The target is a GNAT family acetyltransferase from Sordariomycetes: MTAISSHSNVPRLSFPRQSAPRFTARAARSLPTVAIVTTAAAFAEIAKNSSAMDPPFEVDGLTLSRANAEDVPAIKAIVTKAYTKYIDRIGKPPAPMTADYHVLITSHDVFVLKLPSTGDIVGSVVLKDDPGTNSVKINNLVVDTTVQGRGFGGFLMRYAEAFAKSRDRPALTLFTNAMMYENLTLYPKMGFMETERKSEDGYERVYFRKELS

The starting antibody Fv, numbered sequentially along each chain: VH: DVQLQESGPSLVKPSQTLSLTCSVTGDSIVDTLWSWIRKFPGNRLEYMGYVLDEDTKGYNPSLKSRISITRDTSKNQYYLDLNSVTTEDTATYYCANDLDFYWGQGTLVTVSA VL: DIVLTQSPATLSVTPGNSVSLSCRASQSIYNLLHWYQQKSHESPRLLIKYANELESGIPSRFRGRGRGTRFRLSINSVETEDFGMYFCQQALSGPSTFGGGTKLEIK

This is the structural model for those sequences.
Amino acid sequence: MTAISSHSNVPRLSFPRQSAPRFTARAARSLPTVAIVTTAAAFAEIAKNSSAMDPPFEVDGLTLSRANAEDVPAIKAIVTKAYTKYIDRIGKPPAPMTADYHVLITSHDVFVLKLPSTGDIVGSVVLKDDPGTNSVKINNLVVDTTVQGRGFGGFLMRYAEAFAKSRDRPALTLFTNAMMYENLTLYPKMGFMETERKSEDGYERVYFRKELS
Amino acid sequence: DVQLQESGPSLVKPSQTLSLTCSVTGDSIVDTLWSWIRKFPGNRLEYMGYVLDEDTKGYNPSLKSRISITRDTSKNQYYLDLNSVTTEDTATYYCANDLDFYWGQGTLVTVSA
Amino acid sequence: DIVLTQSPATLSVTPGNSVSLSCRASQSIYNLLHWYQQKSHESPRLLIKYANELESGIPSRFRGRGRGTRFRLSINSVETEDFGMYFCQQALSGPSTFGGGTKLEIK
């Protein structure tokens, strides 16, 4: 377990659905209804025509592409914005804030989600095929906190599911820090089941598994 | 300022389907958890179920064969359908957000002949 | 499956006195417990989230504590506006569950 256990071992799915800043009404209401037929269905259709779920894709007005070294500063900026609020809860920076993303790009499957109109990176997901658990591990999933509530977290999660299916893996796995209470409510409602809790690398971690249909 | 408002009939006959709408203003219903919760006479609260998206939903096992929760993102609304109601389904029905803790005002639904 | 047992069912108190309400879970829910107040003809109002975090706008006389299976809500110097129903909610399992409630009433 080379890069996973020491750096970015704690997937983050941040849905800060508090009273939104200025952007929520405009973005949500301008999008076409056809997107209801759904990010999952769009990825299923792409998988029919390809033996691999390798981007770039354009789905629902978003571009998904494999991360490169030039993307690292933007990924780190999003991670910092999303995880800073947990420093006081945990008593130290969460593991994703100290991870080496240049290493992750080569040791994992790292993807970025972009707005095609601006090229801005609005989210990222770090995946690792894990034969030992017969799953794909979500090492980290993060959305820029300034643009949440626009479906980006769900988009990345559905991609992770499609990615796992394309590798003939029946499950997604992840762990999160026990102090990220929001995730401990969210993941079971997304169909993840808690499998283990343990202390490792100076963090208290909660492990989850979701069987894919 | 996020607001949730329940709407639908206040009276439903036994064996019919109870159908309610939650209208959300001030924020998008996308990427978060939306639920239906009901309060019976006698002040017992029951979590009925939730929707995250079209493929991610969960229902209270006591209601699983009778309940459906759906959403329409173009209208920023989500819905409750409860089939085959009886007088025991008489309750105040609330829509709510599980992660940000917003609640609607509630709507009383009476099931009677 | 997670049962929350609130006690007492009714608590009578003179304004100015302090009270403590109990919520017990049938299995560990860690700190994933929320406290709500509900007055007649109103929706539930979040008081405390994650066992001990005071919600913005809630008076500091409310305090939550506990972890695992045993939780308490304290109200220091009860005011007349505090009378009503109090519910705990567990947020660990998929569909949540609520406690049966404690009615706080004037003595």

All structures and binding outcomes here were computed, not measured.

## Variant 1: CDR-L3

VL G94->A replaced a glycine that grazed the target's K189. Given this mutation, the model expected improved binding, and it became the template.

The alanine made no steady contact, but the pose shifted: VH D55 gained a salt bridge with target R158, and VH S28 packed against target G149. The benefit was probably indirect, perhaps from a stiffer loop.

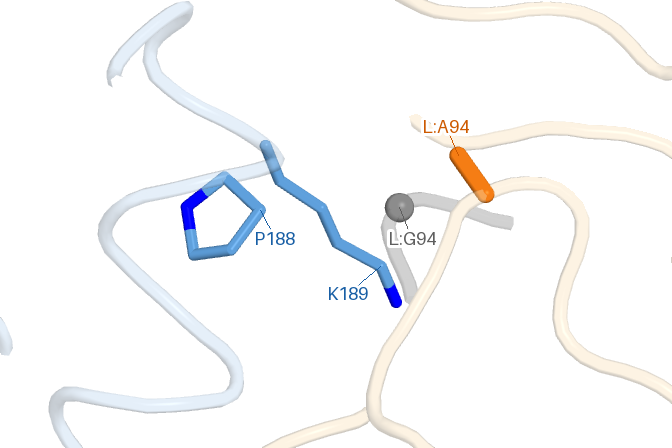
VL G94->A near P188 and K189, with the old side chain gray, the new one orange and target residues blue. Here and below, any dashes link polar atoms that lie close in one sampled model; the text counts only contacts that most of the models share.

## Variant 2: Two acids and two other sites

Next came VH D27->Y + S28->N + D55->I with VL Y50->M. On the target, D27 had paired with R17 and R22, S28 had hydrogen-bonded to R17 and G149, D55 had paired with R158, and Y50 had rested against Y181 and E182. The binder was predicted to hold the target far more loosely.

No reliable pose emerged. Removing two acids that faced arginines is a plausible cause.

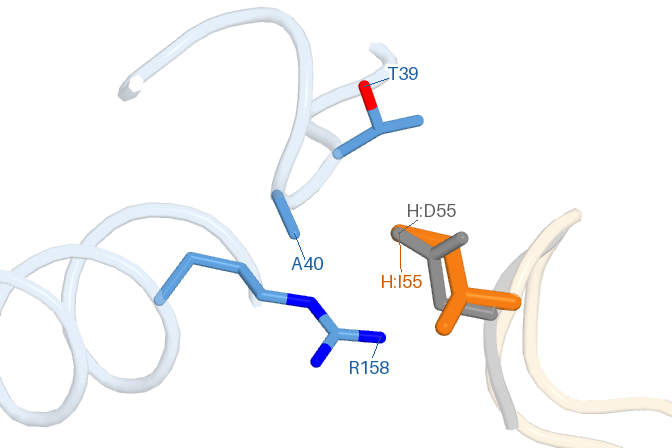
VH D55->I laid onto the template's pose, near target T39, A40 and R158.

## Variant 3: Loops on both chains

VH S28->Y + L99->S with VL L32->V + Y50->K altered contacts with target R17 and G149, T185, L184, and Y181 and E182, respectively. The modelled interaction was badly undermined.

The complex could not be placed with confidence. Three mutations shrank or charged side chains lying against the target's Y181–T185 helical stretch, which may have cost packing.

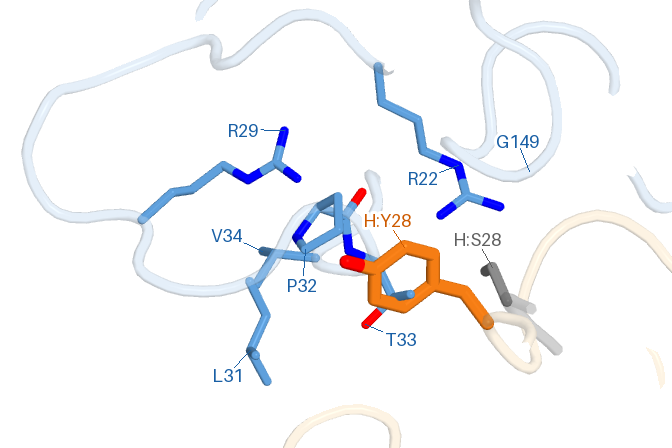
VH S28->Y laid onto the template's pose, near target R22, V34 and G149.

## Variant 4: Two larger side chains

In VH V30->I + VL L92->Y, the valine had packed on target A35 and G149 and made a backbone hydrogen bond to R17, while the leucine had brushed L184 and P188. The pair sharply weakened predicted binding.

VH I30 packed on target G149 and R150, and VL Y92 hydrogen-bonded to E194. However, VH D27, S28 and D31 each lost a contact, so the added bulk may have displaced CDR-H1.

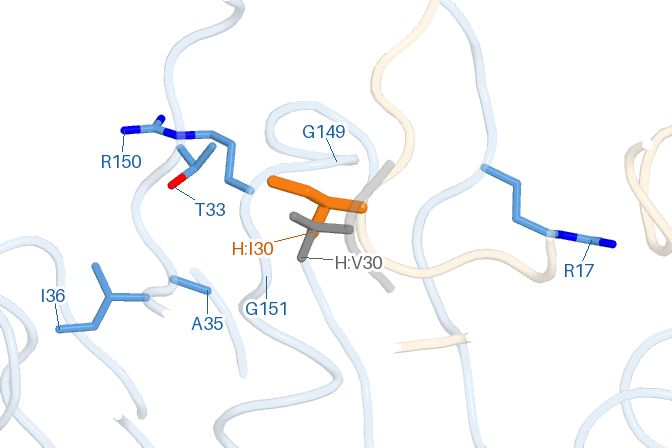
VH V30->I near target R17, A35, G149 and R150.

## Variant 5: Around K189

VH L33->Y + Y50->D + T56->H came with VL N31->L. L33 and Y50 had flanked the target's K189, T56 had hydrogen-bonded to its R158, and N31 had touched its Y181. The computed effect was strongly unfavorable.

No dependable pose was found. Although aspartate can pair with lysine, these swaps may have disrupted the snug packing around K189.

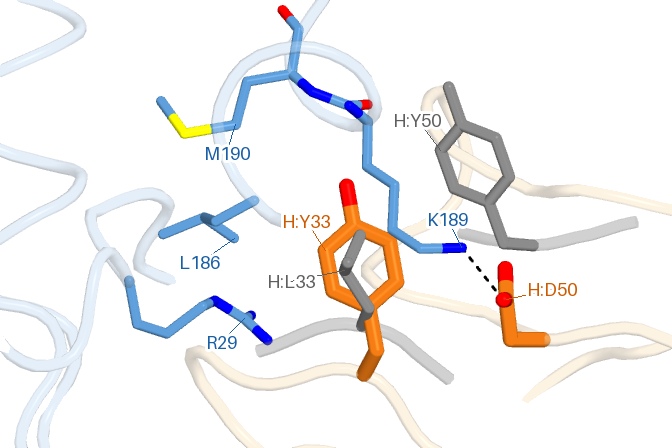
VH L33->Y + Y50->D near target L186, K189 and M190.

## Variant 6: Three glycines and a tyrosine

VH V30->G + D31->G + Y50->G + D55->Y changed residues touching target A35 and G149, the G151–G154 backbone, K189, and R158, respectively. The model expected greatly diminished binding.

It gave no trustworthy pose. VH D31 had sat where a target loop enters a helix, and exposed backbone NH groups at such sites welcome a carboxylate. Glycine offers none, though the other mutations could matter as much.

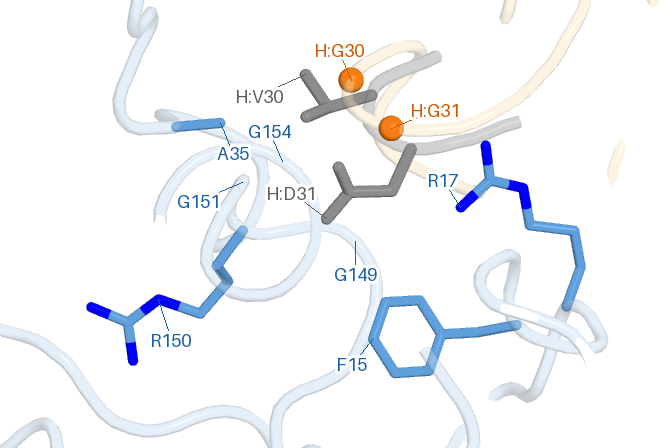
VH D31->G + V30->G laid onto the template's pose, near target A35, G149, G151 and G154.

## Variant 7: VL L92 alone

VL L92->Y isolated the swap at the leucine that brushed target L184 and P188. The binder was predicted to bind more loosely.

The tyrosine only skimmed target E194 and R197, while VH D27, S28 and V30 lost contacts. The ring apparently shifted the pose for little return. The milder drop than in variant 4 suggests VH V30->I had added to that loss.

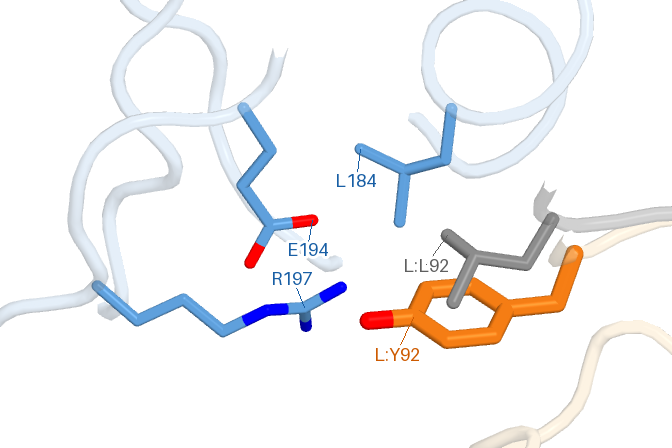
VL L92->Y near target L184, E194 and R197.

## Variant 8: CDR-L1

VL Y30->Q replaced a tyrosine that packed against and hydrogen-bonded to R197, on a target strand. The predicted interaction was roughly preserved, and the template stayed unchanged.

Glutamine kept the hydrogen bond without the packing, and a few VH contacts slipped. The ring therefore looked dispensable when a neutral polar group took its place.

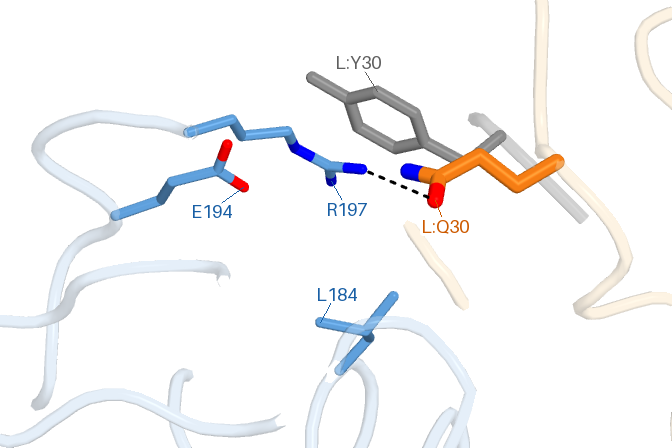
VL Y30->Q near target L184, E194 and R197.

## Variant 9: Four nonpolar replacements

VH Y50->L + L99->P with VL Y30->F + L32->A changed residues contacting target K189, T185, R197 and L184, respectively. Together they severely weakened predicted binding.

The model settled on no convincing pose. Both tyrosines lost their hydrogen-bonding hydroxyls, and proline may have distorted CDR-H3, but the individual costs are unknown.

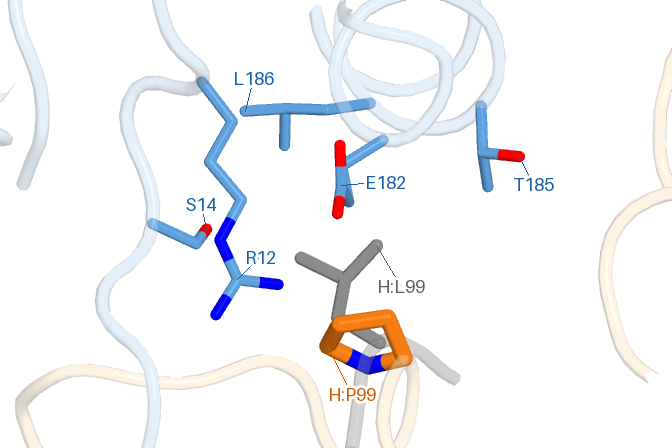
VH L99->P laid onto the template's pose, near target E182, T185 and L186.

## Variant 10: The first loop of each chain

In VH V30->I + VL N31->L, the valine had contacted target R17, A35 and G149, and the asparagine had packed on Y181. The computed effect was markedly unfavorable.

VH I30 lay against target G149 and R150, VL L31 still touched Y181, and the shifted pose even relieved a like-charge approach between VL R67 and target R197. These contacts do not readily explain so large a drop.

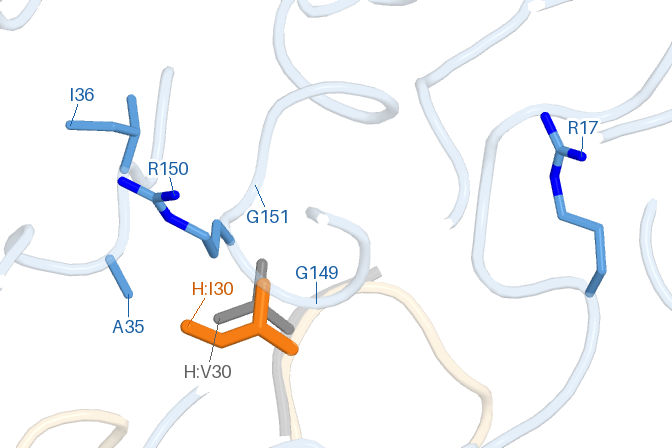
VH V30->I near target A35, I36, G149 and R150.

## Variant 11: A charge reversal

VH D55->R replaced the acid that paired with target R158 and hydrogen-bonded to the A40 backbone. The model expected diminished binding.

The new arginine still packed on R158, but now set positive charge against positive charge. VH D27, V30 and T73 also lost contacts. Trading attraction for repulsion is the likely explanation.

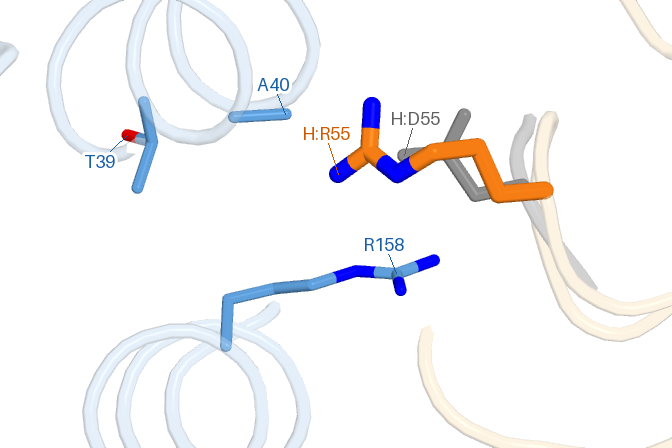
VH D55->R near target T39, A40 and R158.

## Variant 12: Position 30 on both chains

VH V30->D + VL Y30->D replaced the valine beside target A35 and G149 and the tyrosine against R197. The binder was predicted to grip less tightly.

VL D30 formed a salt bridge with target R197 but also approached E194, whose negative charge may have offset the gain. VH D30 moved to target P16 and Q18, and VH S28 lost hold of G149. Either mutation could be responsible.

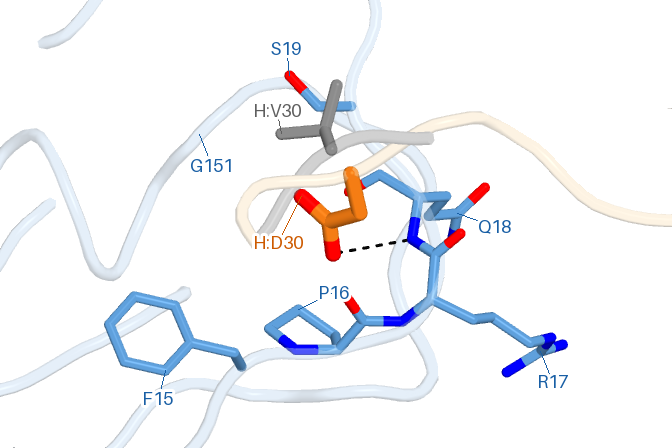
VH V30->D near target P16, R17 and Q18, with the old binder laid onto the new pose.

## Variant 13: Mostly peripheral sites

VH E54->D + D100->P + Y102->R came with VL Y30->I. E54 and D100 had grazed target V37 and R17, Y102 had no steady contact, and Y30 had bonded to R197. The modelled interaction was heavily undermined.

No credible pose remained. Isoleucine cannot keep the side-chain hydrogen bond to R197, and the CDR-H3 mutations may have reshaped that loop.

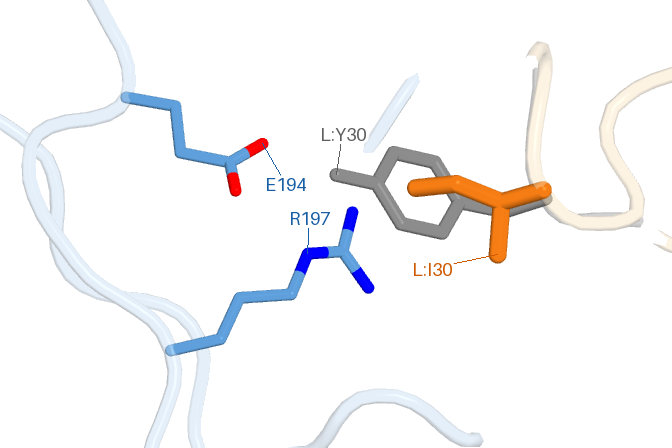
VL Y30->I laid onto the template's pose, near target E194 and R197.

## Variant 14: Three VH sites and one VL site

VH V30->I + T32->D + D55->E came with VL A91->S. V30 had touched target R17, A35 and G149, T32 had packed on R17, D55 had paired with R158, and A91's backbone had bonded to T185. The set improved predicted binding and became the template.

VL S91 added a second hydrogen bond to target T185, and VH E55 kept the R158 salt bridge. VH I30 packed on G149, while VH D32 barely reached R12. The extra bond may have helped, but no mutation was isolated. The isoleucine, present in two much poorer variants, was evidently tolerable in this company.

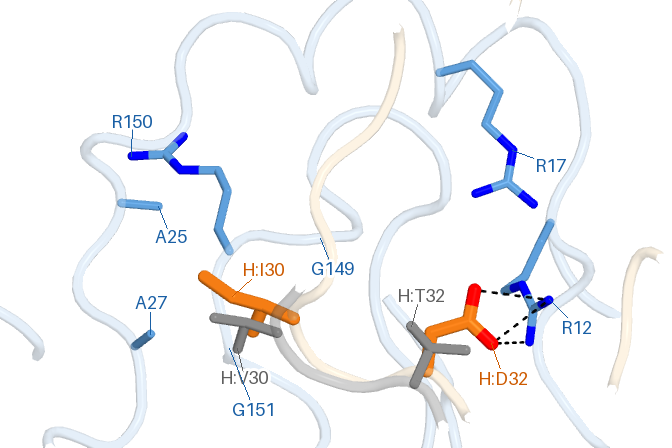
VH V30->I + T32->D near target R12, R17 and G149.

## Variant 15: The third loop of each chain

In VH D100->K + VL S96->E, the aspartate had formed salt bridges with target R12 and R17 in the new template, while the serine had no steady contact. The computed effect was favorable, and both mutations were kept.

VH K100 gave up those bridges and merely grazed R17. VL E96 packed against target K189 and formed a salt bridge with it. That pairing plausibly outweighed the loss, though neither mutation was tried alone.

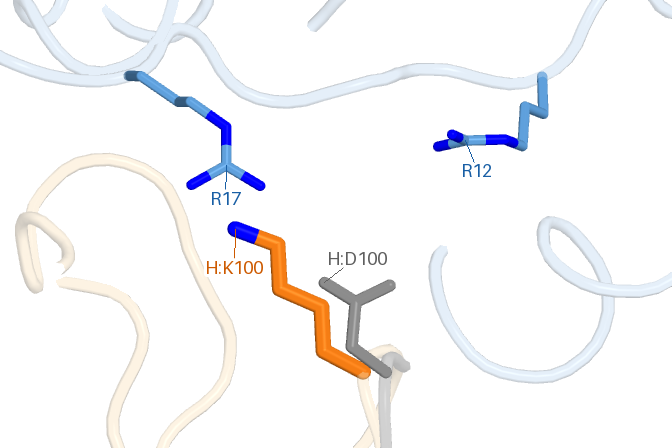
VH D100->K near target R12 and R17.

## What this target wants

Variant 15 was the best design, with a confidently modelled interface and far better predicted binding than the start. It carried VH V30->I + T32->D + D55->E + D100->K and VL A91->S + G94->A + S96->E.

Its sequence: VH: DVQLQESGPSLVKPSQTLSLTCSVTGDSIIDDLWSWIRKFPGNRLEYMGYVLDEETKGYNPSLKSRISITRDTSKNQYYLDLNSVTTEDTATYYCANDLKFYWGQGTLVTVSA VL: DIVLTQSPATLSVTPGNSVSLSCRASQSIYNLLHWYQQKSHESPRLLIKYANELESGIPSRFRGRGRGTRFRLSINSVETEDFGMYFCQQSLSAPETFGGGTKLEIK

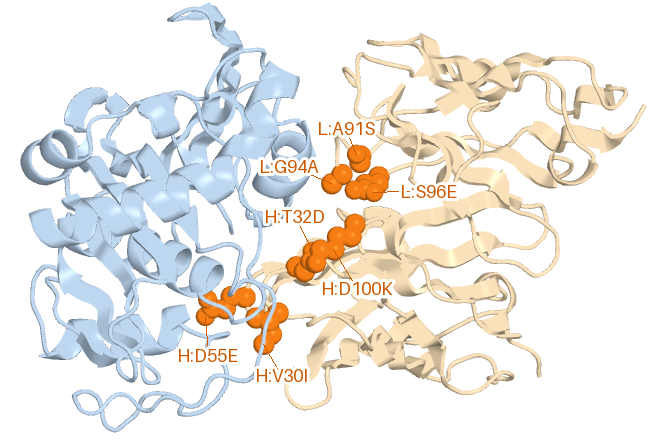
The final complex, with the target pale blue, the binder pale orange and side chains that differ from the start as orange spheres.

The predictions favor surrounding target K189 with acids (VH D98, VL E96), hydrogen-bonding tyrosines (VH Y47, Y50) and a packing leucine (VH L33). They also favor acids at VH 53 and 55 facing target R158, and retaining VH D31 against the G151 and G154 backbone.

Along the target's Y181–L186 stretch, the preferred designs kept VH L99, VL L32 and VL Y50 for packing, with VL S91 bonding to T185. Target R197 suited a neutral hydrogen-bonding partner at VL 30, either tyrosine or glutamine. Salt bridges to target R12, R17 and R22 appeared expendable.

The predictions argue against a positive charge at VH 55, a tyrosine at VL 92, and stripping several established packing or hydrogen-bonding side chains at once.